Our starting design is a 67-residue minibinder that lays four strands against its target, the acyl-coenzyme A thioesterase THEM4 from Bacillota, while its helix makes no steady contact.

The target reads: MKELPAAKKCFVCGDGNPSGLQVRFYHDGNEAKAVFIPDSRWEGYPGVVHGGILASLLDEVMYKAVFASEGNVVTARMSVRFRNPARVGSLLHLVGRVGEKKGRFVTAKGEIRDSENRPIATAEGVFCLLSPEQEEQFGAADLFGERSSTR

The starting binder reads: DDRPTIFTKTYGKYFLMVVFHKNRVYFLVYDGFNSLDMKVLPYDPKEPKQDFIELGKAFLREVIARQ

The two are predicted to dock like this:
């Protein structure tokens, strides 16, 4: 089991982004996992976490799952279903799993649950593998000081 | 500062997270994508985290035994 690498300034996982969520991601050999305890900076309605924050967490956990198995990708499509409100101060835990690969496209699923283990939101995503040319063009190799780094 | 402290353990196909944040500790147990169970306890930050890590491992064993 390992902590997954993070782009320094990523809004979700970057530990060098003071305006971001600064979430650490782990991989257990099969799935990506993370926890996040939202404060009031991330609310929409008072005491309720903004749906866009939940979507960014789902995008990232699915991305991390795909990256761990396939390497550098970008999100091509994501659909999100919101099940229950997420409360400020309540621990959220995330899981992402890679699905099928078809050519350069890879599917994934993501889920967020709260501190009472209630389902908060689920997502399905399609990710597109970057070619070596695209990795170089986007500077993806420099994100972690390695040439095959993540986004 | 306000970020949680996290301990993780893999045991076969099972995955445990022990998460310390302020006055709470959380035990999370997974079988792959599936969240099997979780538990939250009050936590005094002055107490040794290792005692709660051992409680988390015991919780993992209990959850596994129910499968």
């Amino acid at each position: 089991m390992k902590e997954l690498p993070a782009a320094k300034k990523c809004f979700v996982c970057g530990d060098g982004n003071p305006s971001g969520l600064q979430v650490r991601f782990y991989h257990d050999g099969n799935e990506a996992k993370a926890v996040f305890i939202p404060d009031s900076r991330w609310e929409g309605y008072p005491g309720v976490v903004h749906g866009g924050i939940l979507a960014s967490l789902l995008d990232e956990v699915m991305y991390k799952a795909v990256f761990a198995s396939e390497g550098n990708v970008v999100t091509a499509r994501m659909s999100v279903r919101f099940r229950n409100p997420a409360r400020v101060g309540s621990l959220l835990h995330l899981v992402g799993r890679v699905g099928e690969k078809k050519g350069r496209f890879v599917t994934a699923k993501g889920e967020i649950r709260d501190s009472e283990n209630r389902p908060i939101a689920t997502a399905e995503g399609v990710f597109c593998l970057l070619s070596p040319e695209q990795e170089e063009q986007f500077g993806a190799a420099d994100l972690f000081g390695e040439r095959s780094s993540t986004r | 500062d306000d970020r949680p402290t996290i301990f993780t353990k893999t045991y076969g196909k099972y995955f445990l997270m022990v998460v310390f944040h302020k006055n709470r500790v959380y035990f999370l147990v997974y079988d792959g994508f599936n969240s099997l169970d979780m538990k939250v306890l009050p936590y005094d930050p002055k107490e040794p985290k290792q005692d709660f890590i051992e409680l988390g491992k015991a919780f993992l064993r209990e959850v596994i035994a129910r499968q």

On the binder's first two strands, I6, T8, F15, M17, V19 and H21 cover a patch that includes the target's M1, Y26, V35, I37 and L91. The third strand brings the binder's Y26, L28 and Y30 against the target's L91, H93 and K33. The next loop rests F33 on the target's strands, and the fourth strand reaches the target's S115 and N117.

Every structure and every shift in binding here comes from computation, and none has been observed in an experiment. We compare each mutant with the best design so far, which I'll call the parent.

We begin by altering the binder with F15R, and its predicted grip stays about as it was. On the second strand, F15 lies against the target's M1, D28 and K33. Arginine keeps M1 and D28, adding a salt bridge to D28 and a hydrogen bond to its backbone, but gives up K33. The new polar bonds may simply offset the lost ring. We keep the parent.

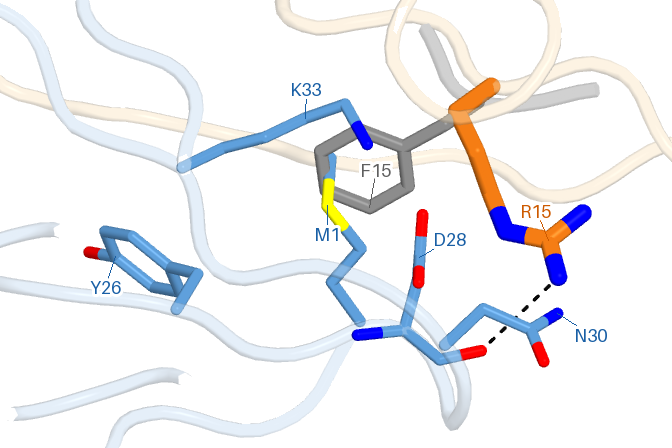
F15R beside the target's M1, D28 and K33, with the old side chain gray, the new one orange and the target's residues blue. Here and below, any dashes link polar atoms that lie close in one sampled model; a bond that most other predictions lack is treated as absent in the text.

The F33D mutant, set against the parent, is predicted to bind worse. In its loop, the binder's F33 touches the target's E31, V95, G96, R97, K109, G110 and E111. Aspartate keeps only R97, with which it forms a salt bridge. Glycines have no side chain, so G96 and G110 probably offer a flat floor for a ring, and a charge pair seems a poor exchange for that. The change is dropped.

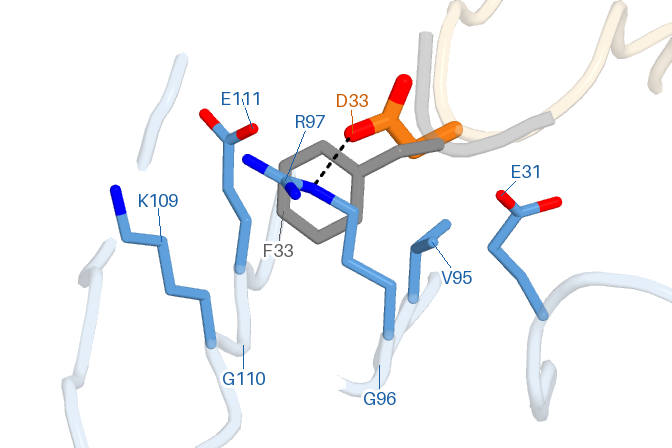
F33D with the target's V95, G96, R97 and G110.

Next is D31E, which the model marks as probably a better binder. Neither acid, at this third-strand position, makes steady contact with the target, but the binder's neighboring Y30 now reaches the target's V95. Glutamate generally suits a strand better than aspartate, so the benefit may come through the binder's own shape. This mutant becomes the parent.

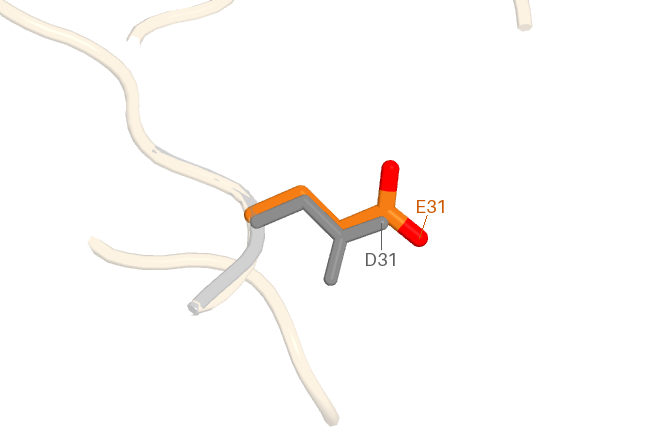
D31E, with no target residue near enough to be drawn.

Bearing R61K, the binder is expected to hold the target with about the same strength. This helix position has no steady contact before or after, and the positive charge is preserved, so there is little for the target to notice. The parent stays.

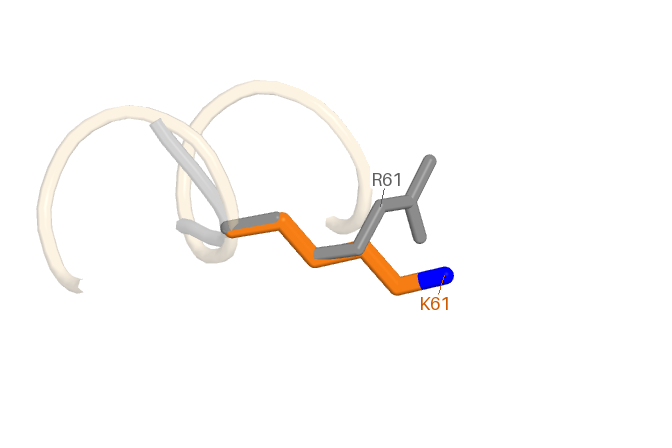
R61K, with no target residue within drawing range.

For Y30A, the predicted outlook is negative. On the third strand, the binder's Y30 lies against the target's K33, H93 and V95 and hydrogen-bonds to H93. Alanine only grazes H93. The binder's I6, M17 and V19 each lose a contact too, and a new salt bridge from its R3 to the target's D15 evidently does not compensate. Tyrosine's combination of a broad ring and a hydroxyl seems well suited to this partly polar patch, so we keep it.

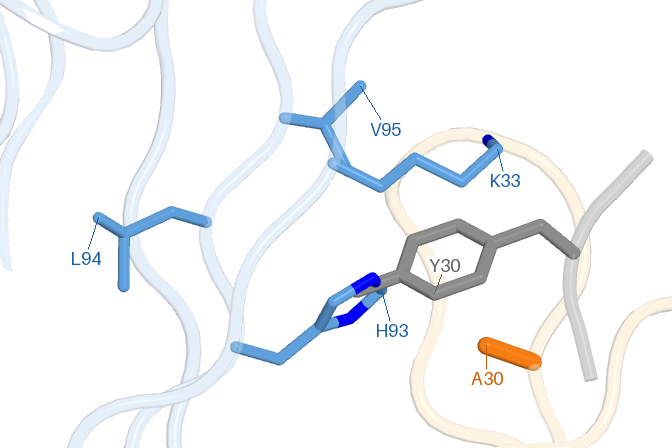
Y30A with the target's K33, H93 and V95.

With F15L and Y30A together, the computation gives far weaker binding. In the parent, these rings cover the target's M1, D28, K33, H93 and V95; with both replaced, the model cannot place the binder reliably. Y30A alone costs less, so shrinking F15 probably adds to the damage, although we have no mutant with F15L alone. Neither change is kept.

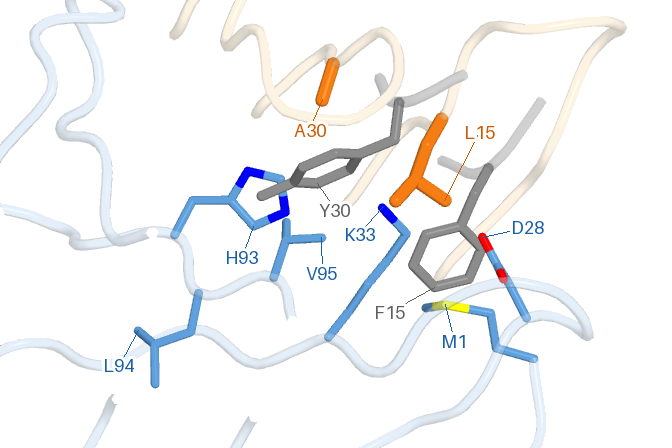
F15L and Y30A with the target's M1, D28, K33, H93 and V95.

Now we alter the binder by G32W, and its predicted grip loosens sharply. G32 sits in the loop just ahead of the binder's F33, and its backbone hydrogen-bonds to the target's K33. With tryptophan, no dependable binding arrangement emerges. The turn may need a backbone shape that glycine adopts easily, or there may be no room for so large a ring. Glycine stays.

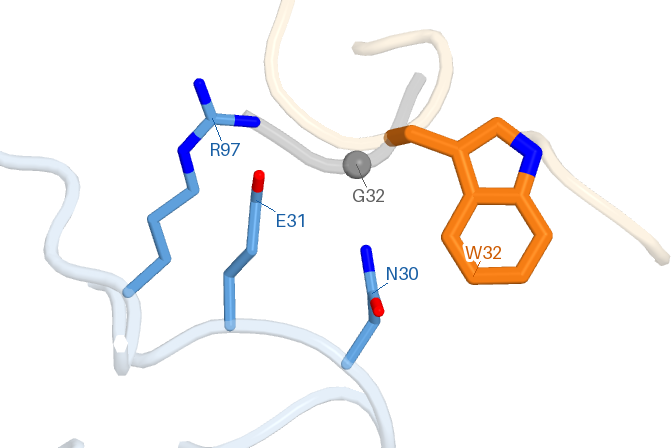
G32W near the target's N30, E31 and R97.

The mutant combining F15R and M38R is judged far worse in predicted binding. The parent's F15 meets the target's M1, D28 and K33, and its M38, on the fourth strand, meets the target's S115 and N117. With both arginines, the binder's placement becomes uncertain. F15R was tolerated in the earlier parent, which casts suspicion on a long, charged side chain at 38, but the pairing could also be responsible. We discard both.

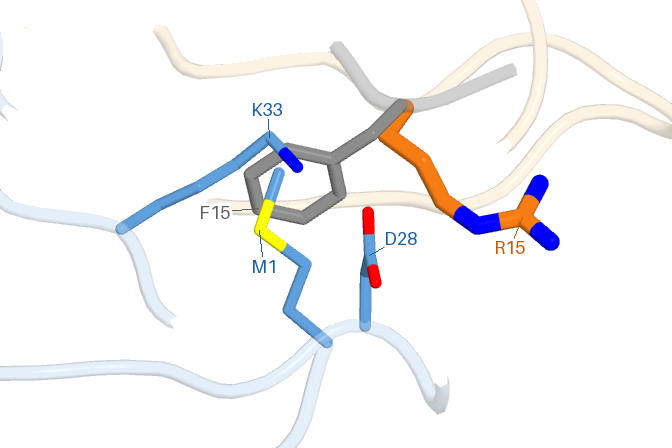
The F15R change of this pair, with the target's M1, D28 and K33.

Then comes M38A, probably a better binder according to the model. Alanine keeps methionine's contact with the target's N117 and lets go of S115. The binder's Y26 takes up S115 instead, and its S35 gains a backbone hydrogen bond to N117, while its R3, T8 and M17 each shed a contact. My reading is that less bulk lets the fourth strand settle against the target's loop. We carry M38A forward alongside D31E.

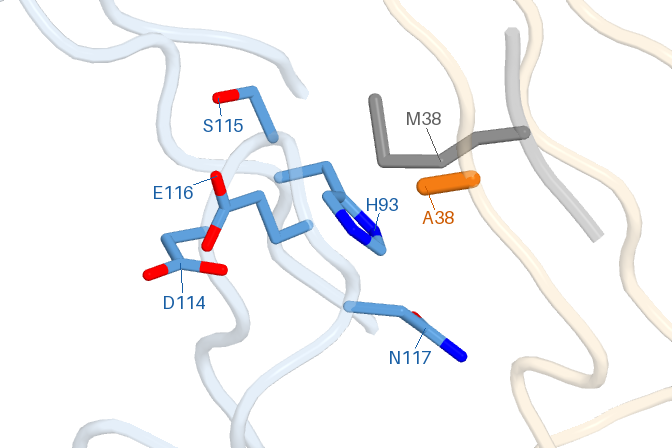
M38A with the target's H93, S115 and N117.

Bearing F33N, the binder is predicted to bind much less strongly. Asparagine touches the target's E31 and R97 and makes a backbone hydrogen bond to E31, but the ring's contacts with the target's V95, G96, K109, G110 and E111 vanish. As with aspartate, a small polar group apparently cannot stand in for a wide nonpolar face. The parent stands.

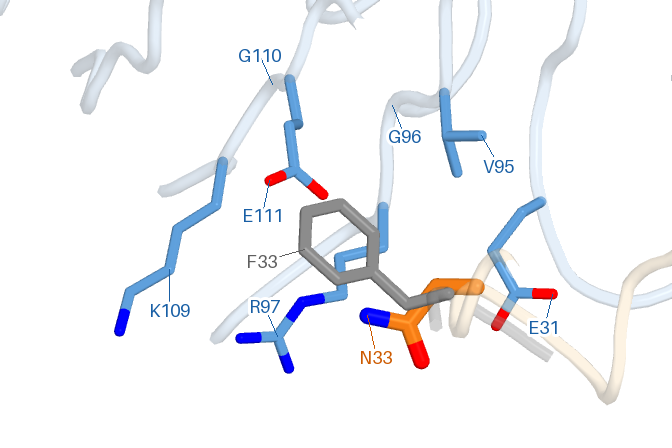
F33N with the target's E31, V95, G96, R97 and G110.

The modelled outlook for S35M is strongly negative. From the fourth strand, the binder's S35 hydrogen-bonds to the target's N117 through both backbone and side chain. Methionine keeps the backbone bond and reaches the target's H93, but it has no hydroxyl for the side-chain bond. Meanwhile the binder's L28 loses H93, its Y26 loses S115 and its F33 loses K109, which suggests the extra bulk displaces good contacts. Serine stays.

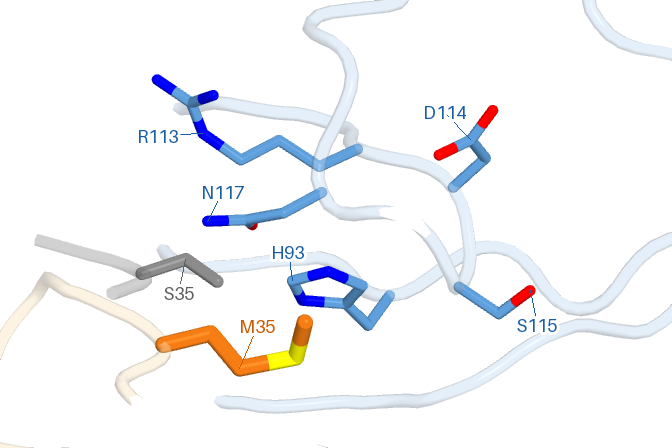
S35M with the target's H93, S115 and N117.

For D37N with K39N, we compute weaker binding. These fourth-strand residues only brush the target's N117 and S115, respectively, and the asparagines do the same. The binder's T8 and M17 even regain the target's Y26, so the contacts do not explain the loss. Removing the two charges might unsettle the strand, but we cannot separate the changes, and neither is kept.

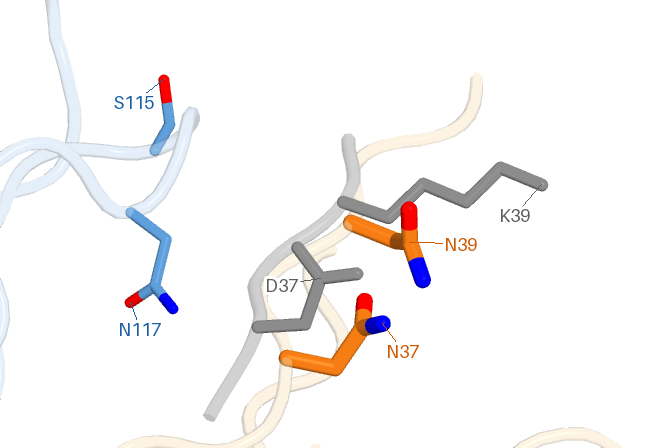
D37N and K39N with the target's S115 and N117.

We alter the binder by F33L, and its modelled grip becomes far looser. Leucine still meets the target's V95, G96 and R97, and touches E31, but it misses K109, G110 and E111 on the adjacent strand. So being nonpolar appears insufficient here: of the side chains tried, only phenylalanine bridges both target strands. It remains in place.

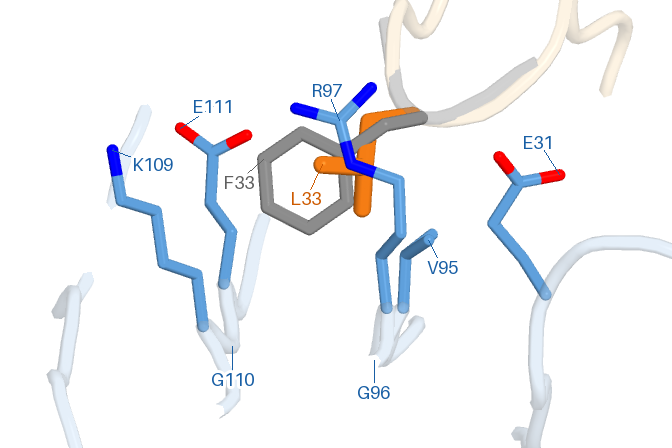
F33L with the target's V95, G96, R97, K109, G110 and E111.

Against the parent, the A38G mutant is predicted to be far worse. The binder's A38 rests on the target's N117, and without its methyl group the model finds no convincing way to seat the binder. Glycine removes that contact surface and tends to make a strand floppy, so trimming this position seems to help only as far as alanine, which we keep.

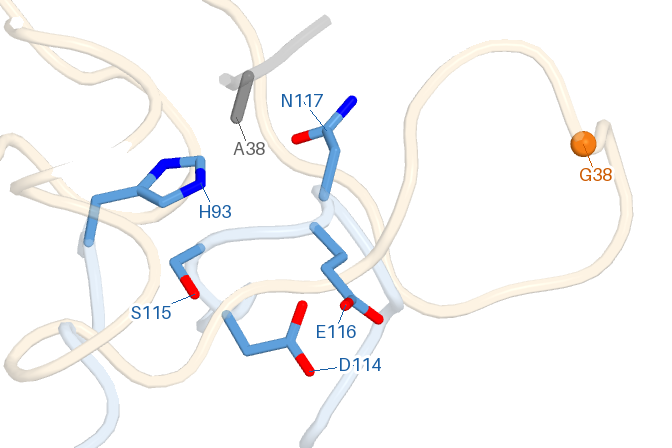
A38G laid onto the parent's pose, with the target's S115 and N117.

Next, R3K is probably a worse binder, by the model's estimate. In the binder's opening loop, R3 sits near the target's R24, a like charge, whereas lysine makes no steady contact. You might expect that separation to help, so the contacts leave this result unexplained. Arginine stays.

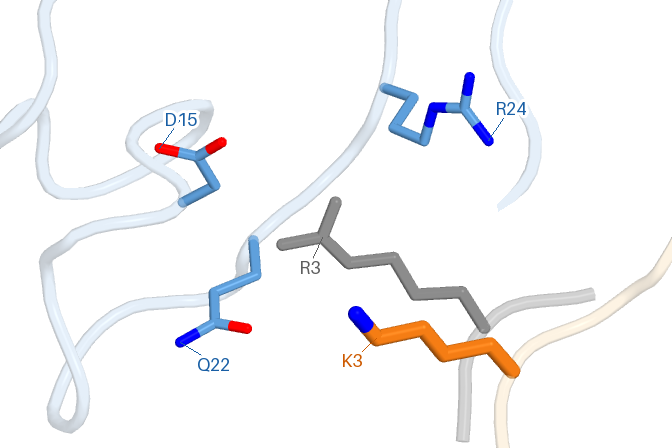
R3K with the target's D15, Q22 and R24.

Bearing F52K and L55K, the binder is expected to bind more strongly. Both positions lie in the helix, and neither has steady target contact before or after. Swapping two nonpolar side chains for lysines might act through the binder's fold or its overall charge, but the interface offers no explanation, and we cannot credit either change alone. The pair joins the parent.

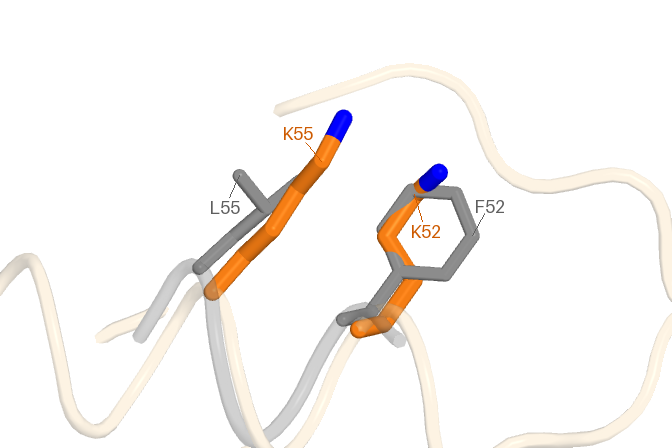
F52K and L55K, with no target residue close enough to be shown.

On this new parent we try A38G again, and the computed binding is far weaker. This time we have a structure to inspect. Glycine loses alanine's contact with the target's N117 and only skims S115, while the binder's Y30 loses the target's V95 and its F33 loses E111. A looser fourth strand may thus disturb both aromatic anchors. We keep alanine.

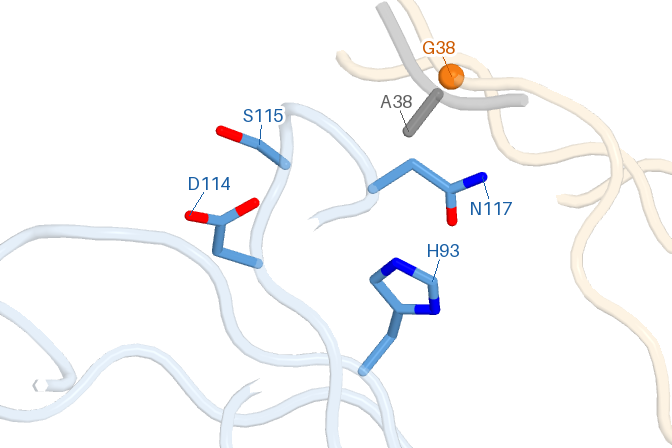
A38G with the target's H93, S115 and N117.

The best design overall therefore carries D31E, M38A, F52K and L55K. It is predicted to bind far better than the starting design, with a confidently modelled interface, and of its four changed residues only A38 is in steady contact with the target.

Its sequence is: DDRPTIFTKTYGKYFLMVVFHKNRVYFLVYEGFNSLDAKVLPYDPKEPKQDKIEKGKAFLREVIARQ

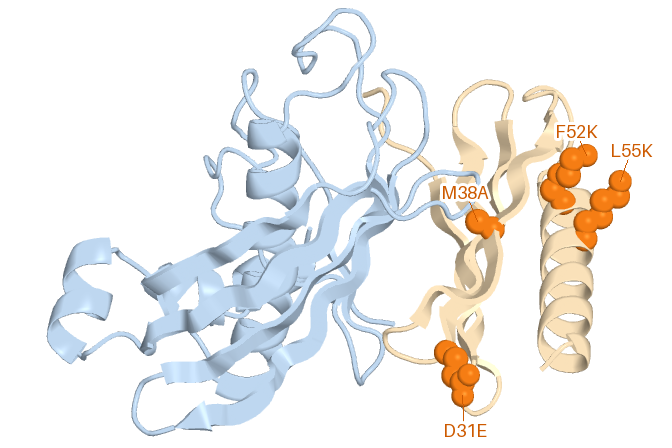
The final complex, with the target pale blue, the binder pale orange and the side chains that differ from the start as orange spheres.

So what does this target want? The predictions favor two aromatic anchors on the binder: phenylalanine at 33, spanning the target's V95 to R97 and K109 to E111, and tyrosine at 30, covering the target's K33, H93 and V95 and hydrogen-bonding to H93. Between them, they favor glycine at 32 and glutamate over aspartate at 31. Facing the target's N117, they favor small side chains, with serine at 35 for hydrogen bonding and alanine at 38 for a close fit.

The binder's I6, V19, Y26 and L28 cover the target's Y26, V35, L91 and H93, though no mutant tests them. Position 15 tolerates arginine as a lone change. The model also prefers keeping R3 and the D37 and K39 pair, and placing lysines together at 52 and 55, for reasons the contacts do not reveal. What it disfavors is shrinking either anchor, adding bulk at 32 or 35, and cutting 38 down to glycine. In these predictions, an added salt bridge or hydrogen bond does not repay the loss of a well-seated anchor ring.